How does a binder grip a surface that is partly acidic and partly made of side chains too short to offer much hold? The site here, on an immunity repressor protein from Anaeromyxobacter, sets glutamate and aspartate beside small alanines and exposed backbone, across helices and their adjoining loops. A binder has to accommodate the charges while fitting closely against the rest.

The target sequence: MATKTKTQRDPRREELRRLGERVREHRRGRGMTQEALAEALDLSVAYVSLIERGGRNPPYTTVVAIARALGIPATRIVAED

The starting nanobody: QVQLVESGGGLVQAGGTLKLSCAASGSSGIILRMAWYRQAPGKQRELVASISLSGSTKYADSVKGRFTISKDNAENTLYLRMNSLKPEDTAVYYCKALIYGRGSNYDYWGQGTQVTVSS

Predicted complex (target, then binder):
């Protein structure tokens, strides 16, 4: 019998989800597609999509690059508000 | 209307240095990436170096260690510093910009600037 293990909510997973939402919100606010952001970062569209859905913990240098590409300070991506 | 204006080309002796500039103007979109390409007579246009909006750089193997791409974000100006120039670097150098606007990416090209390296 194959049973999918139910995982308790991981606080880090929730942080990544909110970080991803902030990236998506700022990207959309600038009128950019995921493809355009990927080009600005020299990253794949798939990787950008994963970040936005909370499926990746991007390294700090990637967070800074995202902020630079979106024309915002990194605090708007990493800070909880 | 987007305009890309290259400058800084010329005639230089082997071993010399040149600095190319490309000023981008008239864009209402977002410049996602800028690059230098070159085309020697009888050859296909080739990528020399590129720099993304986030600052990620790439170089052709033939120029690594000799050429440096950079940009001034405030001025929308792309630079290529070319050191240790060789006769093989003789070509027309073109500025390219990939610009995002209204849901699409568009490539724009400058008219080119001649670089001639004499032996």
């Amino acid at each position: 019998m194959a049973t999918k293990t139910k995982t308790q909510r991981d606080p880090r997973r929730e942080e990544l989800r909110r970080l991803g939402e902030r990236v998506r919100e700022h990207r959309r606010g600038r009128g950019m597609t995921q493809e355009a952001l990927a080009e600005a970062l020299d990253l794949s569209v798939a990787y950008v999509s994963l970040i936005e859905r909370g499926g990746r913990n991007p390294p700090y240098t990637t967070v800074v690059a995202i902020a630079r590409a979106l024309g915002i300070p990194a605090t708007r991506i990493v800070a909880e508000d | 209307q987007v305009q890309l204006v290259e400058s800084g080309g010329g005639l230089v002796q082997a071993g010399g240095t040149l600095k190319l500039s490309c000023a981008a103007s008239g864009s209402s979109g977002i410049i996602l990436r800028m690059a230098w390409y070159r085309q020697a007579p009888g050859k296909q246009r080739e990528l020399v170096a590129s720099i993304s909006l986030s600052g990620s750089t790439k170089y052709a193997d033939s120029v690594k260690g000799r050429f440096t791409i950079s940009k001034d974000n405030a001025e929308n100006t792309l630079y290529l510093r070319m050191n240790s120039l060789k006769p093989e670097d003789t070509a027309v150098y073109y500025c390219k910009a990939l610009i995002y606007g209204r849901g699409s990416n568009y490539d724009y090209w400058g008219q080119g600037t001649q670089v001639t390296v004499s032996s």

Residues are numbered sequentially along each chain, not by an antibody scheme. Every structure and outcome here is a computed prediction, not a laboratory measurement.

At the start, the binder's CDR1 loop lies against target R30, M32, A36, E39 and A40 and reaches D42. CDR2 hydrogen-bonds to the backbone of target A40 and also meets D42, while CDR3 touches E39 and covers G31 to T33. Each mutant is compared with the parent, meaning the best design so far.

What happens when M34E in CDR1 joins G101E and R102E in CDR3? Predicted binding is weaker. None of the original residues holds a steady contact, so lost contacts cannot explain why the mutant finds no reliable placement. Added negative charge may suit this acidic site poorly, or replacing the normally buried M34 may disturb the nanobody's core.

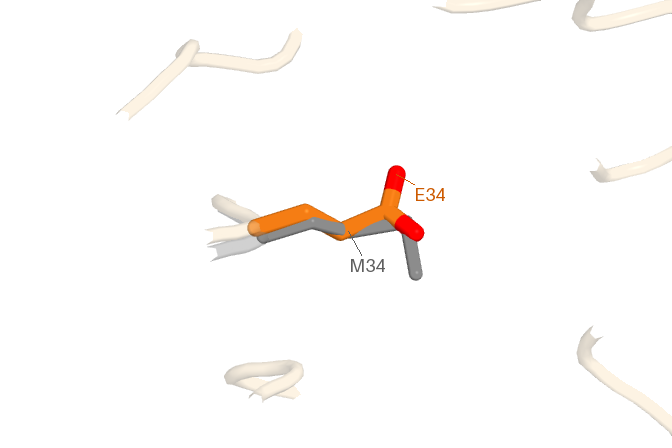
The binder's M34E swap, with no target residue near enough to draw; in close-ups, old side chains are gray, new ones orange and target residues blue. Here and below, any dashes link polar atoms that lie close in one sampled model; some don't hold up in repeat predictions, and the text doesn't count them.

How does L32H, in CDR1, fare? It weakens predicted binding. The parent's leucine rests against target A36, E39 and A40, and with histidine the complex becomes uncertain. A polar ring may be a poorer match for those alanines, at least with the neighboring binder residues unchanged.

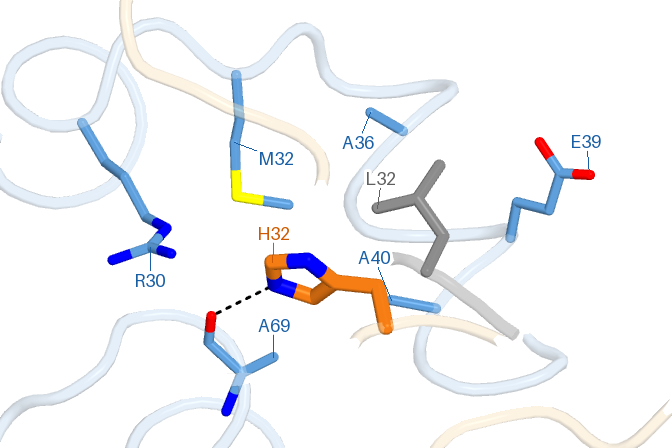
L32H, with target residues including A36, E39 and A40.

What about S52A and L53I in CDR2, together with Y100L in CDR3? Predicted binding is much weaker. In the parent, S52 and L53 hydrogen-bond to the backbone of target A40, while Y100 covers G31, M32, T33 and A36. The mutant has no dependable pose, and with both loops altered, no single swap can be blamed.

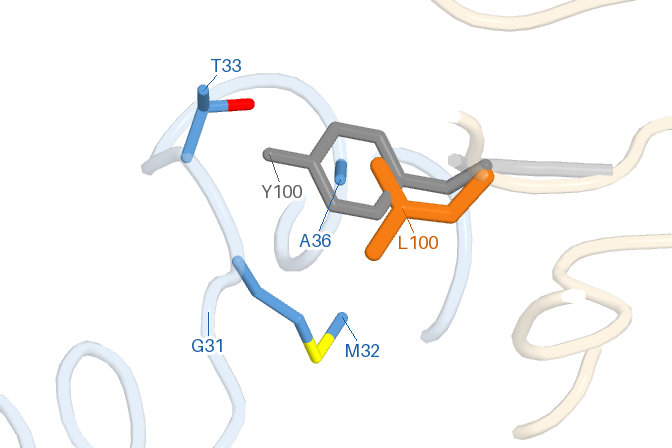
Y100L near target G31, M32, T33 and A36, with the mutant laid onto the parent's pose.

Does L53Y make a difference? Yes, predicted binding becomes far weaker, and no convincing complex forms. The binder's leucine sits against target A40 and A69 while its backbone bonds to that of A40. Tyrosine's long, rigid ring may not fit where the chains approach so closely.

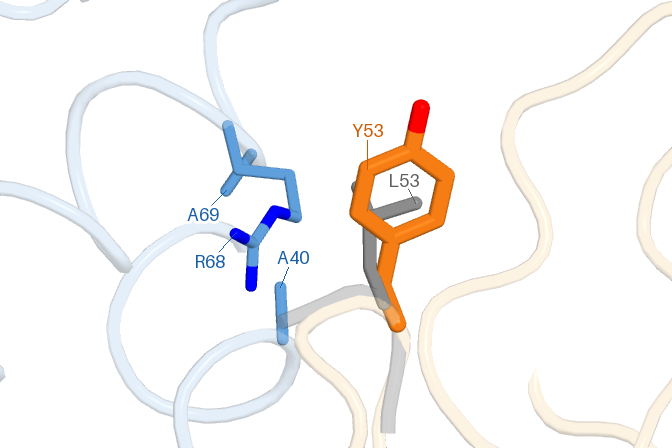
L53Y, with target A40, R68 and A69.

And I30V, which trims a CDR1 side chain by one carbon? The mutant is predicted to bind more weakly. Isoleucine touches target R30 and M32, whereas the valine version cannot be placed with confidence. Its shorter reach may give up useful nonpolar contact.

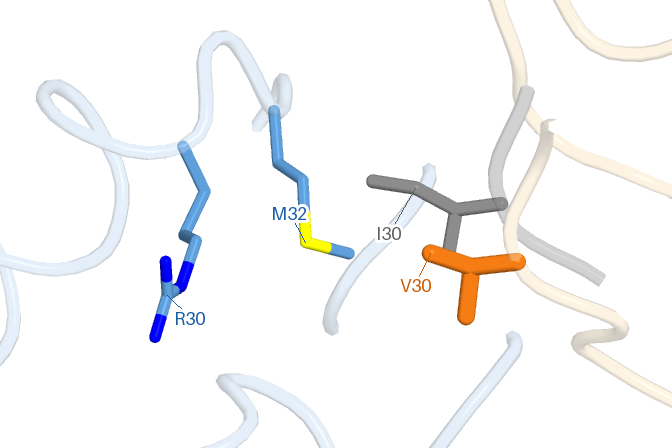
I30V, with target R30 and M32.

What comes of combining R33K, K58R and Y100F, one in each loop? Predicted binding is much stronger, and this mutant becomes the parent. The binder's K33 keeps the salt bridges to target E39 and D42, though it drops arginine's hydrogen bond to the E39 backbone. R58 keeps the bridge to D42 and also lies against that residue. F100 gives up tyrosine's hydrogen bonds to the G31 and T33 backbone but still covers G31, M32, T33 and A36.

Losing hydrogen bonds can evidently go with a better prediction, perhaps because polar groups pay a price for leaving water. The gain belongs to the swaps as a set.

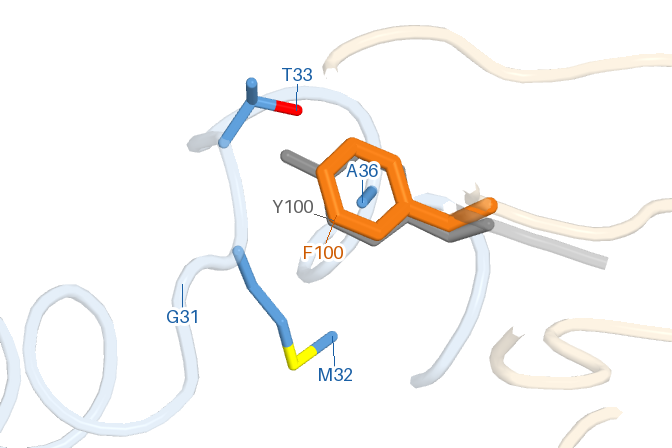
Y100F, with target G31, M32, T33 and A36.

Where do L32W, K33R and S52M lead? To much weaker predicted binding, with no trustworthy pose. The swaps enlarge residues that, in the parent, meet target A36, E39, A40 and D42. Arginine at binder position 33 already formed salt bridges in the starting design, so crowding by tryptophan or methionine is plausible, though undoing R33K may also matter.

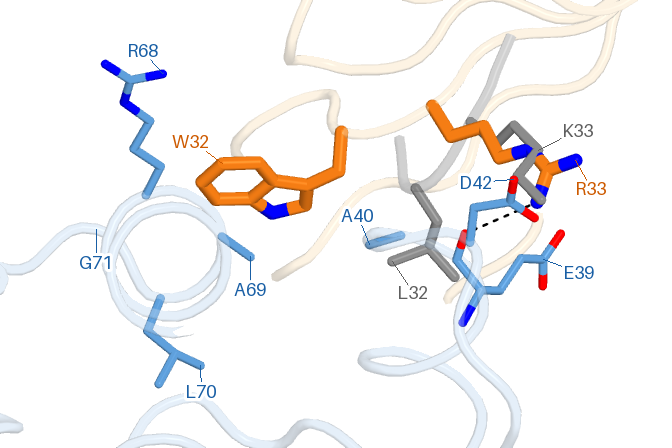
L32W and K33R, with target residues including E39, A40 and D42.

What does L53I do by itself? Predicted binding turns far weaker. The leucine's fit against target A40 and A69 gives way to an unresolved complex. Isoleucine has the same atoms but branches nearer the backbone, which suggests that shape matters in this setting.

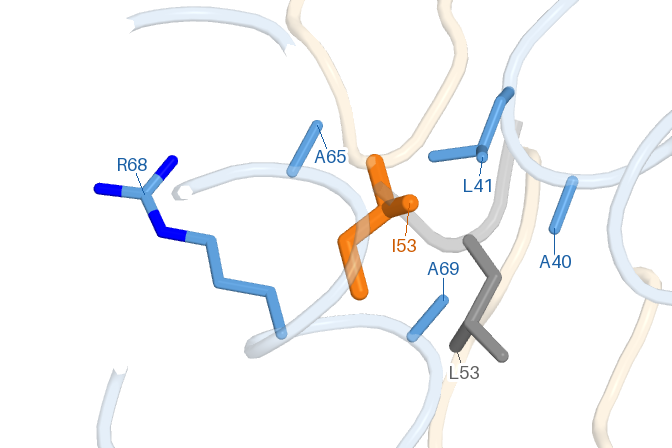
L53I, with target A40, L41, A65, R68 and A69.

How about R58P, at the end of CDR2? Binding is predicted to be much weaker, and the nanobody's placement is unclear. Proline cannot replace arginine's salt bridge to target D42. It also lacks a backbone NH and may distort the strand, so charge need not be the whole explanation.

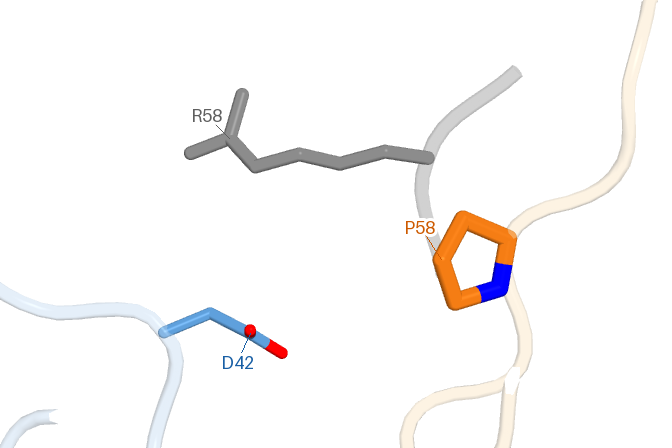
R58P, with target D42.

What follows from L98T, in CDR3? Predicted binding is stronger, and the swap is carried forward. Threonine touches target E39, as leucine did. The binder's K33 now also lies against E39, while its S56 loses some contact with D42. A smaller, more polar neighbor may suit the glutamate and leave the lysine room to settle.

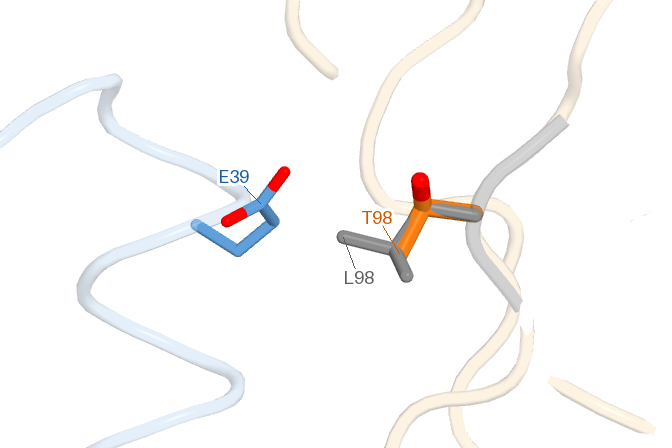
L98T, with target E39.

What if the swap is K33L, in CDR1? The prediction is for far weaker binding, without a well-defined complex. Lysine pairs with target E39 and D42, and leucine offers those carboxylates neither a charge nor a hydrogen bond. The position appears to need more than a hydrocarbon chain.

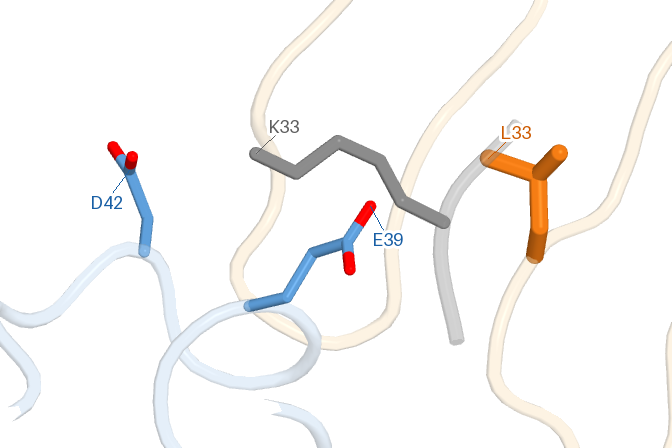
K33L, with target E39 and D42.

How does G101E behave alone? Predicted binding is essentially unchanged, and the parent stays. Neither glycine nor glutamate makes a lasting contact with the target. This hints that M34E or R102E drove the earlier triple mutant's decline, although the parent has changed since then.

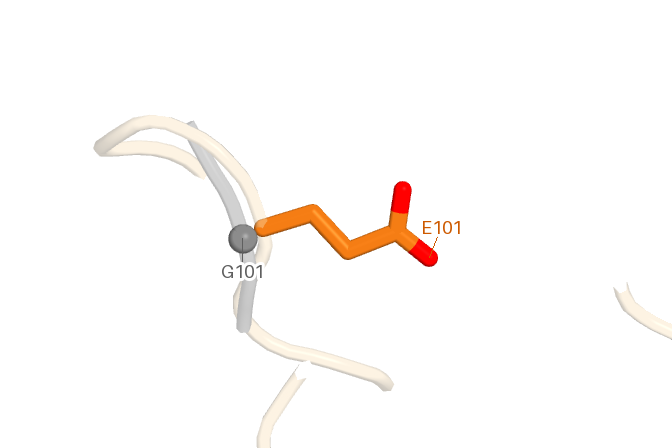
G101E, with no target residue near enough to draw.

And L53V, with its smaller nonpolar side chain? Predicted binding is much weaker. Valine still touches target A40 and A69, but the backbone-to-backbone hydrogen bond with A40 disappears. Like isoleucine, valine branches next to the main chain, which may shift the loop out of register.

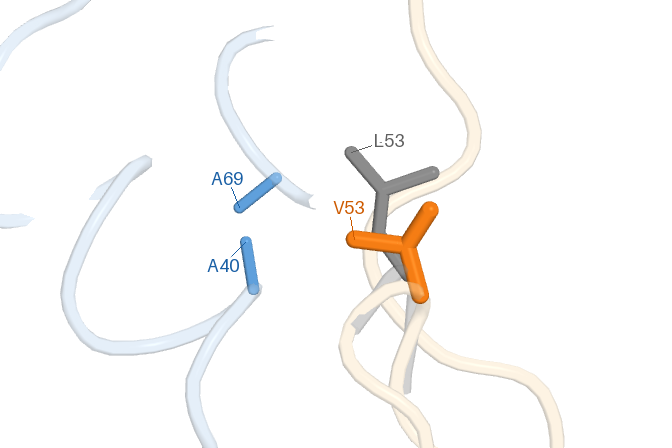
L53V, with target A40 and A69.

What do I30Q, K33Y and S52R do together? They give weaker predicted binding. The binder's Q30 trades contact with target M32 for a hydrogen bond to R30, and Y33 only grazes E39. R52 takes over the salt bridges to E39 and D42, but binder L53 loses its backbone bond to A40, and S56 and R58 lose contacts with D42. Supplying the positive charge from position 52 may come at the expense of CDR2's fit.

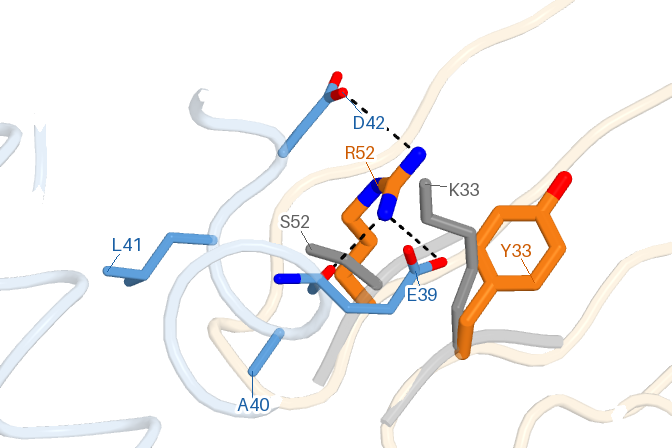
S52R and K33Y, with target E39, A40, L41 and D42.

How do I30T, S52F and S54V compare with the parent? Their predicted binding is far weaker. The binder's T30 lets go of target M32. F52 leans on D42 instead of bonding to the A40 backbone, and V54 keeps its main-chain bonds but has no hydroxyl to offer A40. Binder K33 and S56 also lose their polar links to D42, and F100 slips off T33. The phenyl ring may displace the aspartate's partners, though its effect is not isolated.

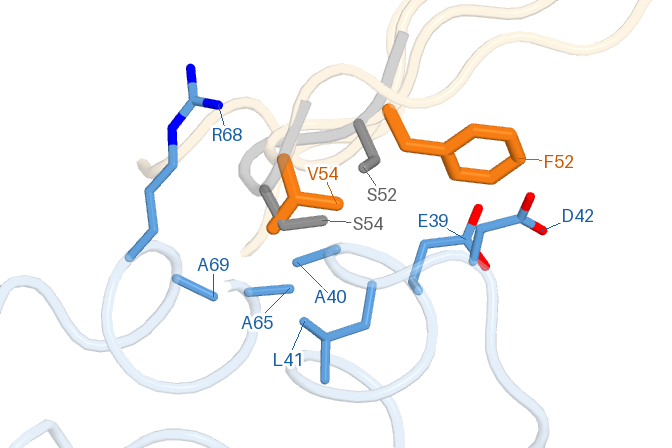
S54V and S52F, with target residues including A40, L41, D42 and A65.

What happens when L32H and L53I come together with S52V? Predicted binding stays about level, so the parent is retained. The nanobody shifts: H32 now meets target M32, A40 and A69 and bonds to the A69 backbone, V52 touches A40, and I53 keeps its backbone bond to A40 while reaching R68. Binder S54 trades its main-chain bond with A40 for a bond to L41, K33 loses its bridge to D42, and I30 leaves M32.

L32H and L53I each weakened the prediction alone, in earlier parents. Their cost therefore seems to depend on the surrounding residues and the pose.

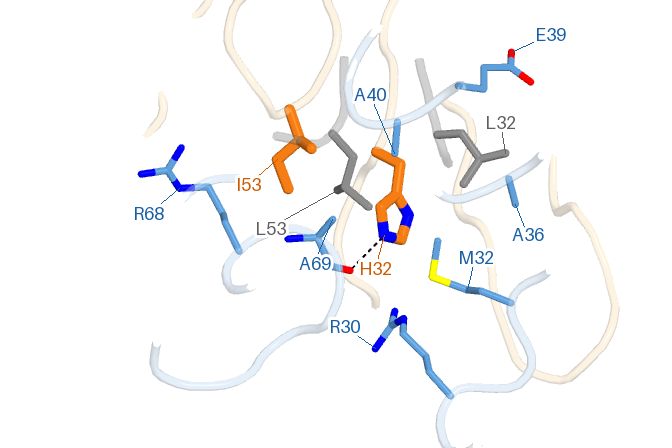
L32H and L53I, with target residues including M32, A40, R68 and A69.

What is the effect of S52A, G55R and S56A, all in CDR2? Predicted binding is stronger, and the mutant becomes the parent. The alanines give up the serines' hydrogen bonds to target A40 and D42 and only brush the surface, while binder R58 loses some contact with D42 but keeps its salt bridge. R55 adds a contact with target R68, despite bringing like charges close. The added contact, or burying fewer hydroxyls, may outweigh the repulsion, but the contacts do not clearly explain the gain.

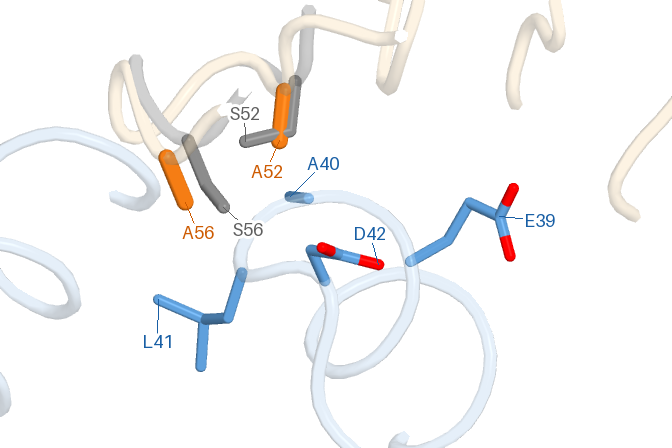
S52A and S56A, with target E39, A40, L41 and D42.

What of S54F and R55Y in CDR2, with F100T in CDR3? Predicted binding is much weaker, and no credible pose emerges. In the parent, S54 nestles by target A40, L41 and A65, R55 meets R68, and F100 covers G31 to T33 and A36. A ring at 54 may crowd the helices, and threonine at 100 would cover less surface, but these effects cannot be separated.

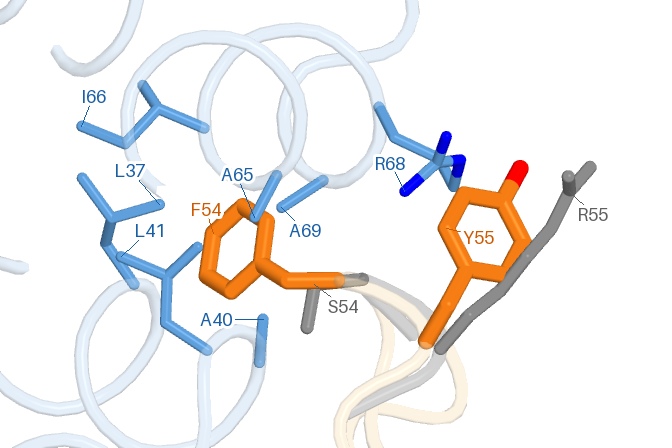
S54F and R55Y near target residues including A40, L41, A65 and R68, with the mutant laid onto the parent's pose.

The best design overall carries R33K, S52A, G55R, S56A, K58R, L98T and Y100F. Its modelled interface is confident, and its predicted binding is much stronger than that of the starting nanobody.

Its sequence: QVQLVESGGGLVQAGGTLKLSCAASGSSGIILKMAWYRQAPGKQRELVASIALSRATRYADSVKGRFTISKDNAENTLYLRMNSLKPEDTAVYYCKATIFGRGSNYDYWGQGTQVTVSS

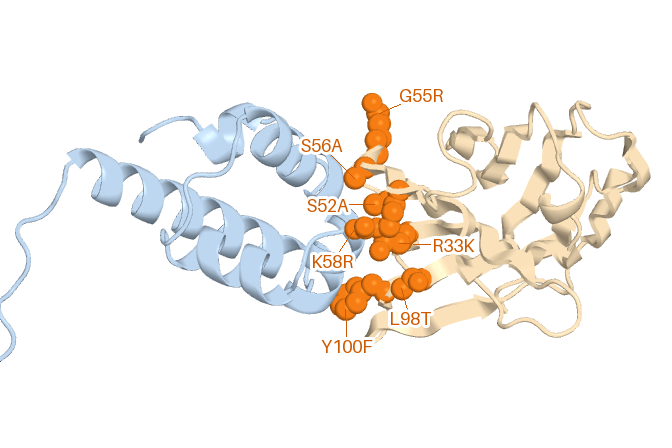
The whole final complex, with the target pale blue, the binder pale orange and side chains that differ from the start as orange spheres.

So what does this target want from a binder? The predictions favor positive partners for target E39 and D42, supplied by lysine at binder position 33 and arginine at 58, with a small polar threonine at 98 beside E39. They favor a CDR2 backbone that bonds directly to target A40, with leucine at 53 against A40 and A69 and a small serine at 54. Nonpolar side chains complete the fit: binder I30 on target M32, L32 on A36 and A40, and an aromatic ring at 100 over G31 to T33 and A36. Alanines at 52 and 56 and arginine at 55 are favored as a group.

The predictions argue against removing the charge at binder position 33, putting proline at 58, or changing L53 alone to an aromatic or beta-branched residue. Bulky residues at 32, 52 or 54 appear only in combinations with weaker predicted binding, so they deserve caution too. Throughout, close fit and well-placed charges seem to count for more than keeping every hydrogen bond.